Editing a helical minibinder against a Fido domain

The starting design was a 78-residue minibinder that laid its second and fifth helices, plus a short tail, across a mostly helical face of a Fido domain-containing protein from the Microgenomates group. Nothing here rests on a binding measurement; every structure and effect is a prediction.

Target: MTNYVTLDLEQVIYIHERIIEAAGGVQGVRDYTMLHSALERCKATFGGEDLYPSSLHKAAALLHSLVMNHAFLDGNKRTAYAVMVRFLNANGLKVTASQSEIVTMCVNVDNEGWKVREILMWLKQRNFHSGSAILKTSRGV

Starting binder: MFTFEEELGPPEKDFLYMAARYARAYRIFKEHPEELRAKYGDRSDAVFEDVKREYEALRRSPEARREYEELRRMFSGF

Predicted starting complex, target first:
Amino acid sequence: MTNYVTLDLEQVIYIHERIIEAAGGVQGVRDYTMLHSALERCKATFGGEDLYPSSLHKAAALLHSLVMNHAFLDGNKRTAYAVMVRFLNANGLKVTASQSEIVTMCVNVDNEGWKVREILMWLKQRNFHSGSAILKTSRGV
Amino acid sequence: MFTFEEELGPPEKDFLYMAARYARAYRIFKEHPEELRAKYGDRSDAVFEDVKREYEALRRSPEARREYEELRRMFSGF
Repeated sequence: MTNYVTLDLEQVIYIHERIIEAAGGVQGVRDYTMLHSALERCKATFGGEDLYPSSLHKAAALLHSLVMNHAFLDGNKRTAYAVMVRFLNANGLKVTASQSEIVTMCVNVDNEGWKVREILMWLKQRNFHSGSAILKTSRGV
Repeated sequence: MFTFEEELGPPEKDFLYMAARYARAYRIFKEHPEELRAKYGDRSDAVFEDVKREYEALRRSPEARREYEELRRMFSGF
């Protein structure tokens, strides 16, 4: 069932700041409300049940929302992916993909109408369990 | 408090948690100095310098350097 760890708003903003520092672009949050909304969507319930019932499903929803909400001035796709990876790691999962696979997936979300379902299938093909991820996640890796 | 520190285990050891808080404090004071002056009055300059010093030290840590290189490797040219 659905015990899971999420990143808070400040952690996501920090990740974004570091991405812009490391890889370029314009710093800043364009819309804090849209950012908060994106972070809350993966927790959504319908009729008392999680709309996104697994960590992979929640990760897909998180990425989709961060790409589509355009909450940052720049780096929305890069930040969405990095945040999704951190979410997965905090929940005992790792994902492996080349840069070209990551770019293509994010562009498909932004430009080609990929929804949560498509992102979930992308993740299912590329994830694996980390035997000690919970302990490493508790230490902030 | 010693017992208090033991109860704060993972959050105090979590690099992402701590880095995010110092980054936020630094950003707020830099961008909204009036809010910090309202809260701290004449102590606001000293508080800002303390936050700045701690955030700069965090950025020089091994964890921050590894984080930067990972992000650079992952997203350069993206």

On the binder's second helix, Leu16, Ala19 and Ala20 sat against the target's Glu10 to Ile15 stretch, while Arg21, Arg24 and Arg27 paired with nearby acidic residues. The fifth helix covered the target's Arg18, Ile19 and Ala22, and the binder's Phe75 and Phe78 reached the region around target Arg78, Tyr81 and Ile102.

The first variant was Asp14Asn + Ala20Leu. Asp14 had no lasting target contact, and Ala20 rested on target Glu10 and Gln11. Predicted binding was a large regression from the running best. No reliable pose emerged. Leucine may have been too bulky for a spot where the helices approach closely, though the other edit cannot be excluded.

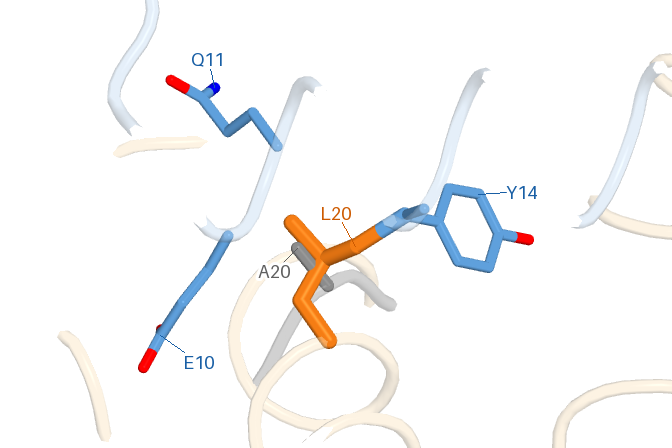
Ala20Leu beside target Glu10, Gln11 and Tyr14, with the old side chain gray, the new one orange and target residues blue. In every panel, a dashed line is a polar contact in that particular model; the text counts only contacts that most of the models share.

Ala19Tyr + Leu71Tyr replaced an alanine lying on target Tyr14 and a leucine lying on target Arg18 and Ile19. With these in the binder, predicted affinity fell sharply. Tyr19 extended to target Arg18 and Tyr71 to target Ala82, while binder Arg27 lost its salt bridge to target Glu10. Two new rings around the same arginine may have crowded the interface.

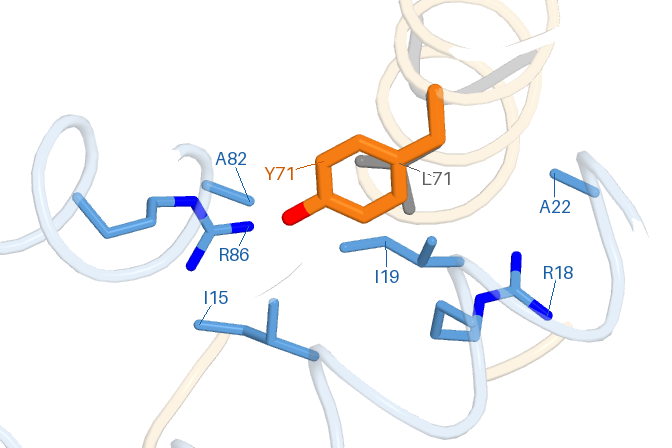
Leu71Tyr with target Arg18, Ile19, Ala82 and Arg86.

In Ala23Gly + Phe75Asp, the binder's alanine had only grazed target Tyr14 and Glu17, while the phenylalanine nestled among target Ile19, Arg78, Tyr81 and Ala82. The computed effect on binding was strongly negative. The complex could not be placed with confidence. A carboxylate is costly to bury in a largely nonpolar pocket, and glycine may also have loosened the helix.

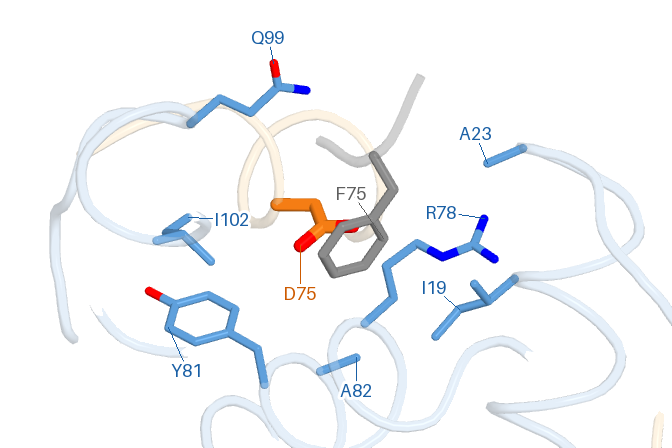
Phe75Asp, laid onto the earlier design's pose, among target Ile19, Arg78, Tyr81 and Ala82.

Asp14Leu + Tyr55Lys changed the noncontacting loop aspartate and a tyrosine that brushed target Tyr14 and Glu17. The binder was expected to bind worse. Neither new residue held a target contact, so the contacts explain little. Tyr55 may have helped support the binder's own fold.

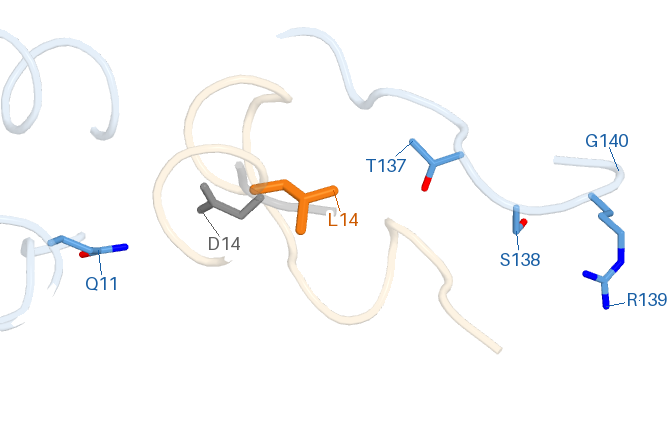
Asp14Leu with target Gln11 and the Thr137 to Gly140 segment.

Next came Arg24Ile + Phe78Leu. Arg24 formed a salt bridge with target Glu10, and Phe78 lay against target Lys77, Arg78, Ile102, Val103 and Cys106. In the prediction, this was a major step back from the running best. The pose moved, and Leu78 kept only target Val103. Ile24 touched target Glu10 and Ile13, but both it and Arg27 lacked the bridge to Glu10. Leucine probably could not fill the space the ring had covered.

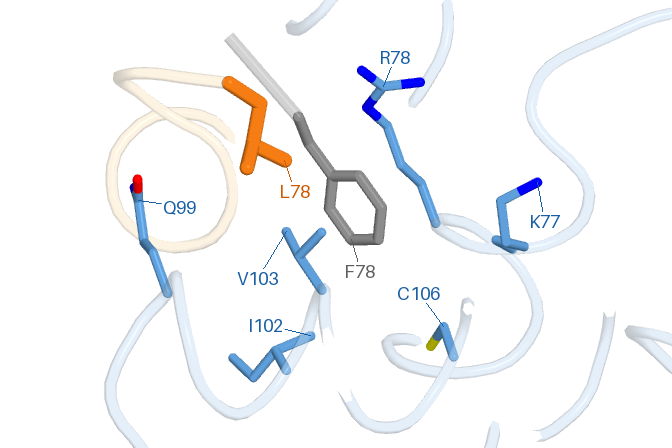
Phe78Leu near target Lys77, Arg78, Ile102, Val103 and Cys106.

Ala19Gly + Arg27Gln altered the alanine on target Tyr14 and the arginine bridging target Glu10 and Glu17. Modelled affinity dropped steeply. Gly19 hardly reached Tyr14, Gln27 made no stable contact, and binder Glu67 also let go of Tyr14. Lost charge pairing and a looser seat on that tyrosine could both have contributed.

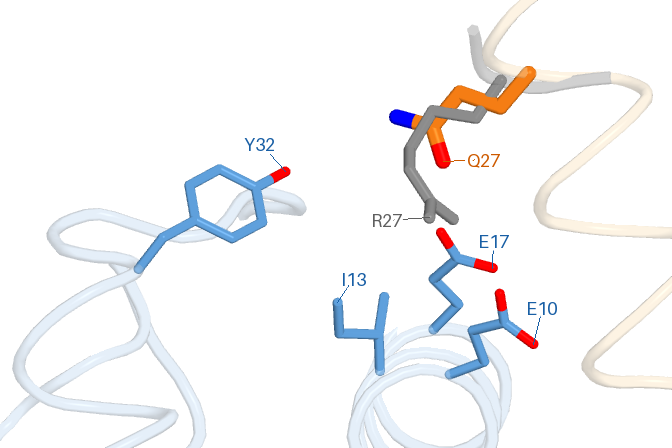
Arg27Gln with target Glu10, Ile13 and Glu17.

Ala20Ser + Arg59Pro involved the alanine on target Glu10 and Gln11, and an arginine that paired with target Glu21 but sat near the like-charged target Arg18. The predicted effect was negative. Ser20 added target Tyr14, Pro59 had no steady partner, and the pose shifted, costing binder Ala64 and Glu67 their polar bonds to Arg18. Proline, lacking a backbone NH, may have distorted the fourth helix.

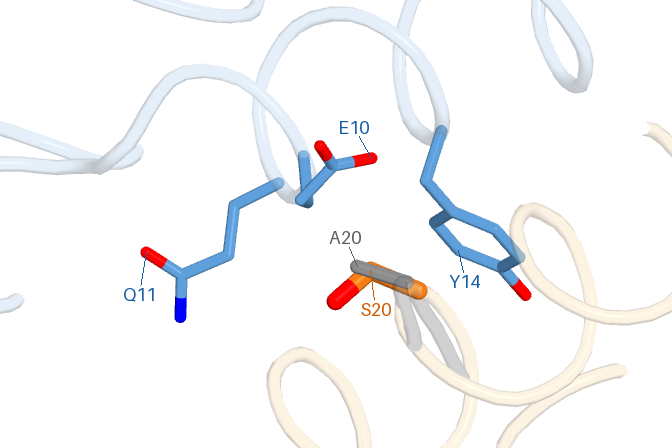
Ala20Ser beside target Glu10, Gln11 and Tyr14.

Arg24Ser + Tyr68Leu exchanged the arginine paired with target Glu10 and a tyrosine covering target Arg18, Glu21 and Ala22. This variant was predicted to bind about equally well, and was not kept. Despite a shifted pose, Leu68 covered the same residues. Ser24 still touched Glu10, but the salt bridges from positions 24 and 27 to it were gone. They appeared dispensable, which made Phe78Leu the likelier cause of the loss with Arg24Ile + Phe78Leu.

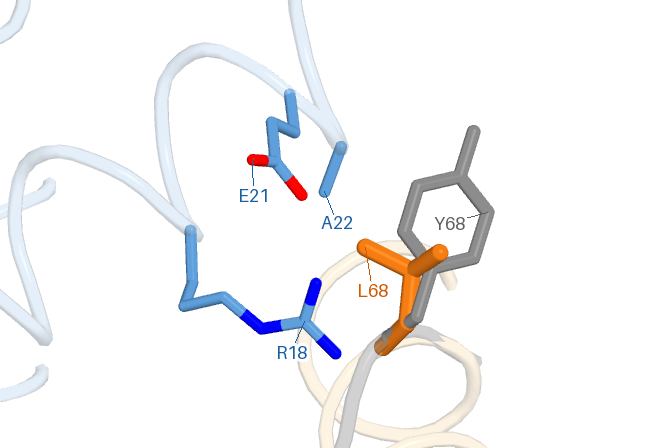
Tyr68Leu against target Arg18, Glu21 and Ala22.

Leu16Tyr + Glu67Asp followed. Leu16 sat on target Gln11, Tyr14 and Ile15, while Glu67 hydrogen-bonded to target Tyr14 and paired with target Arg18. The computed result fell far below the running best. Both new residues bonded to target Arg86, but Tyr16 left Gln11 and Ile15, and the shorter Asp67 left Tyr14 and Arg18. The new polar bonds apparently could not repay the lost fit.

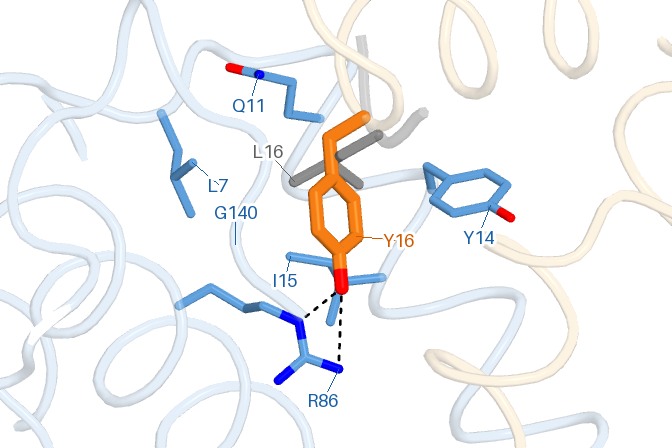
Leu16Tyr with target Gln11, Tyr14, Ile15 and Arg86.

Phe15Leu + Arg27Lys swapped a ring that skimmed target Tyr14 and the arginine spanning target Glu10 and Glu17. Once both were in, predicted affinity declined heavily. Leu15 lost touch with the target, and Lys27 held only Glu17. Binder Arg24 released Glu10, and Glu67 released Tyr14. Since the Glu10 bridges had seemed expendable, the disturbance around Tyr14 may have mattered more.

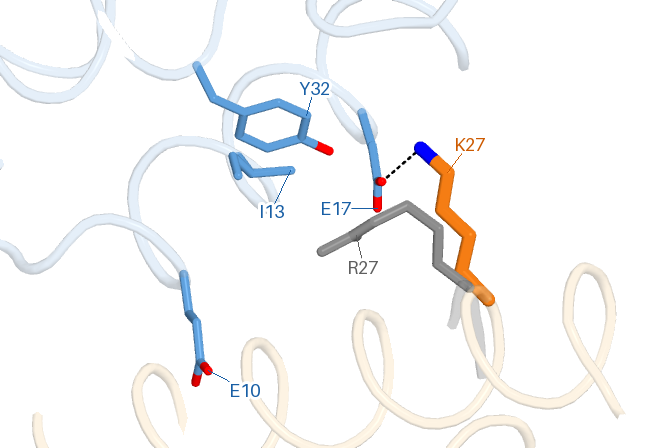
Arg27Lys near target Glu10, Ile13 and Glu17.

In Glu70Asp + Leu71Tyr, the glutamate had barely reached target Arg86, and the leucine lay on target Arg18 and Ile19. The modelled effect on binding was positive, and this became the running best. Asp70 had no regular contact. Tyr71 kept the leucine's partners, added target Ala82 and hydrogen-bonded to Arg86, which binder Leu16 now touched too. A ring with a polar tip plausibly suited this mixed surface, pointing to Ala19Tyr, or the pairing of two tyrosines, as the earlier problem.

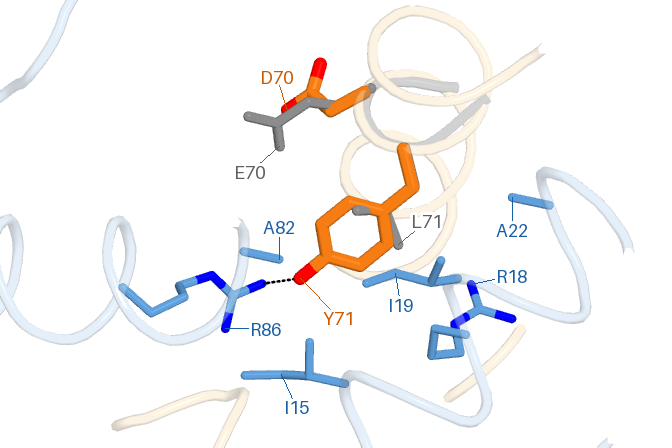
Glu70Asp + Leu71Tyr with target Arg18, Ile19, Ala82 and Arg86.

On that new background came Glu67Leu + Phe75Val. Glu67 bonded to target Tyr14, Arg18 and now Arg86, and Phe75 filled the pocket by target Tyr81. The binder was expected to bind less well. Leu67 merely leaned on Tyr14, and Val75 traded Tyr81 and Ala82 for target Ala22 and Ala23. The pose moved and Tyr71 lost its hydrogen bond. Missing polar bonds and an underfilled pocket were both plausible causes.

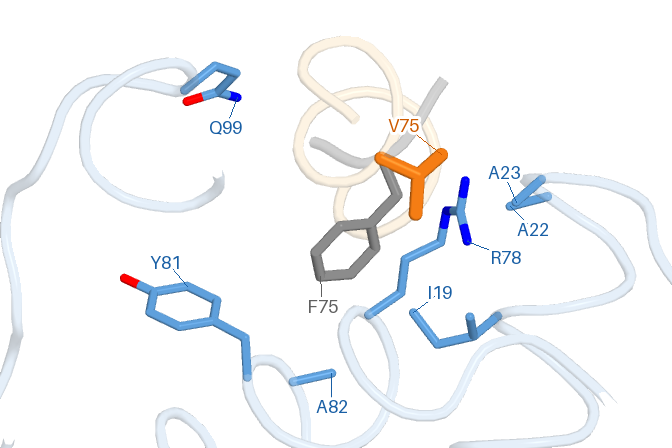
Phe75Val among target Ile19, Ala22, Ala23, Arg78 and Tyr81.

Arg27Phe + Ala64Asp replaced the arginine bridging target Glu10 and Glu17 and an alanine whose backbone hydrogen-bonded to target Arg18. The prediction was a regression from the running best. Phe27 found no lasting partner. Asp64 bonded to target Tyr14 and Arg18, but binder Glu67 lost both, so the new acid seemed only to displace an existing one.

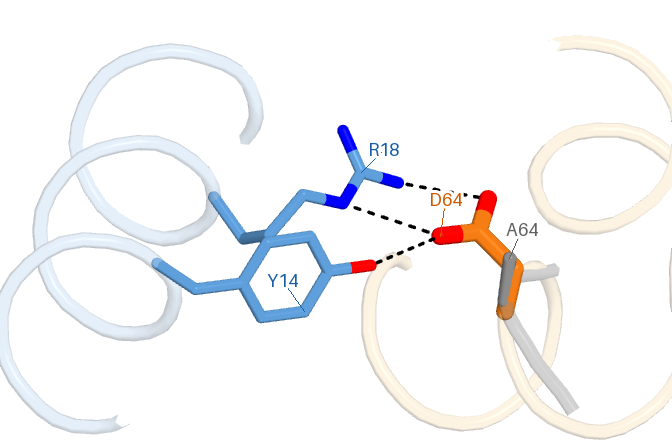
Ala64Asp beside target Tyr14 and Arg18.

Asp70Arg + Tyr71Leu changed the noncontacting aspartate and the tyrosine that touched target Arg18, Ile19 and Ala82 and bonded to target Arg86. Computed affinity fell. Leu71 retained only Arg18 and Ile19, and Arg70 brought a positive charge near Arg86. This fitted the idea that Tyr71 helped, although charge repulsion could also account for the drop.

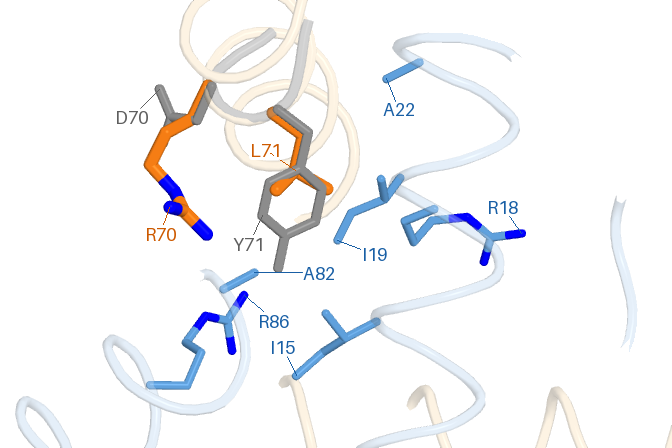
Asp70Arg + Tyr71Leu with target Arg18, Ile19, Ala82 and Arg86.

Arg24Ser + Tyr68Leu was then tried alongside Tyr71, again replacing the arginine on target Glu10 and the tyrosine over target Arg18, Glu21 and Ala22. Its predicted effect was roughly neutral, so the running best stood. Leu68 again matched the tyrosine's contacts, and the Glu10 bridges from positions 24 and 27 again vanished. Nonpolar bulk seemed sufficient at 68.

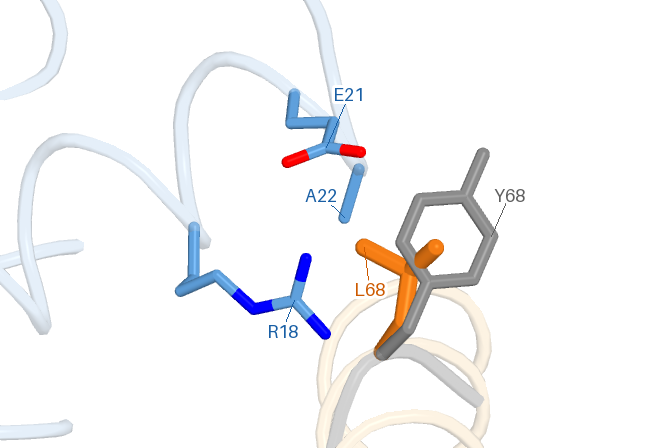
Tyr68Leu over target Arg18, Glu21 and Ala22.

Thr3Asp + Arg59Leu edited a loop threonine with no steady contact and the arginine that paired with target Glu21 while close to target Arg18. The binder was predicted to bind better, and both edits were carried forward. Asp3 stayed off the target. Leu59 gave up Glu21 and rested on Arg18, which lost its polar bonds to binder Ala64 and Glu67. Replacing repulsion with nonpolar packing was the likely benefit. Proline had also removed the charge, but offered no such packing and suits helices poorly.

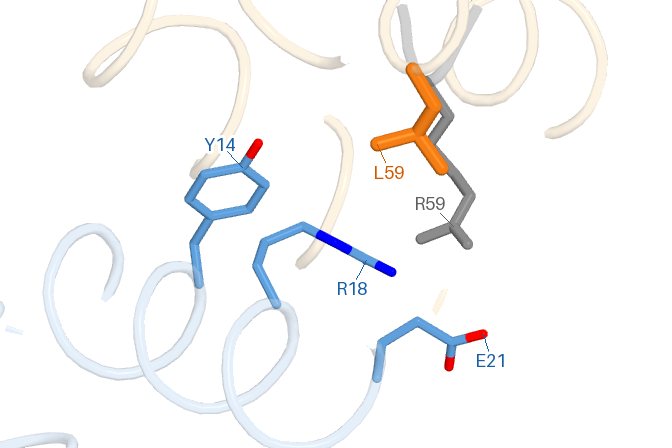
Arg59Leu with target Tyr14, Arg18 and Glu21.

In Arg21Lys + Ser44Ala, the arginine had paired with target Asp8, and the serine had no consistent contact. Predicted affinity held about level, and the edits were not adopted. Neither new residue engaged the target, while binder Ala64 and Glu67 regained their bonds to target Arg18. The Asp8 bridge was probably worth little, or its loss was offset.

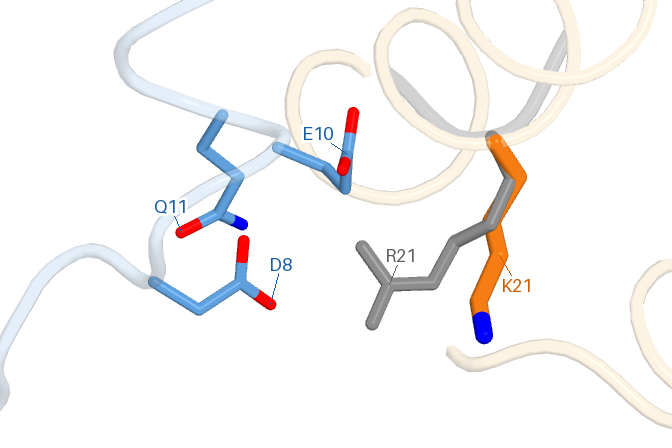
Arg21Lys near target Asp8, Glu10 and Gln11.

The best design overall carried Thr3Asp + Arg59Leu + Glu70Asp + Leu71Tyr. It was predicted to bind better than the start, with a confidently modelled interface.

Final binder: MFDFEEELGPPEKDFLYMAARYARAYRIFKEHPEELRAKYGDRSDAVFEDVKREYEALLRSPEARREYEDYRRMFSGF

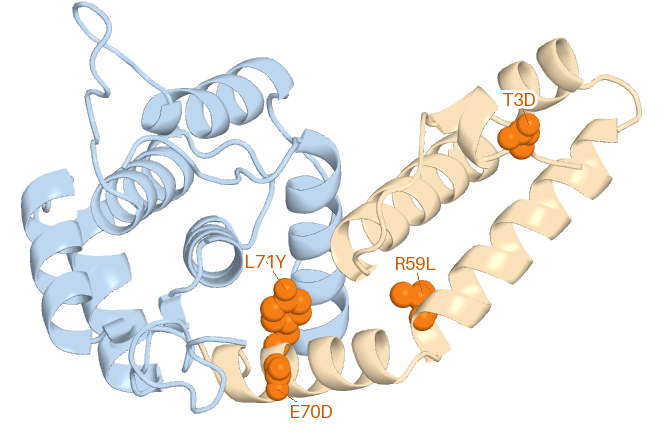
The final complex, with the target pale blue, the binder pale orange and side chains that differ from the start as orange spheres.

Because edits came in pairs, preferences at single positions remain inferences. The predictions favored aromatic anchors at binder positions 75 and 78, filling the target's pockets by Tyr81 and Ile102. They favored tyrosine at 71, spanning target Ile19 and Arg86, and leucine at 59 against target Arg18. Position 68 accepted tyrosine or leucine.

Around target Tyr14, they favored leucine at 16, alanine at 19 and 20, and glutamate at 67, whose hydrogen bond to that tyrosine disappeared in several losing variants. Arginine at 27, facing target Glu17, looked worth keeping, whereas the salt bridges to target Asp8 and Glu10 appeared optional. The predictions argued against smaller or charged replacements for the aromatic anchors, extra bulk at 19 and 20, glycine or proline within the helices, and positive charge beside target Arg18 or Arg86.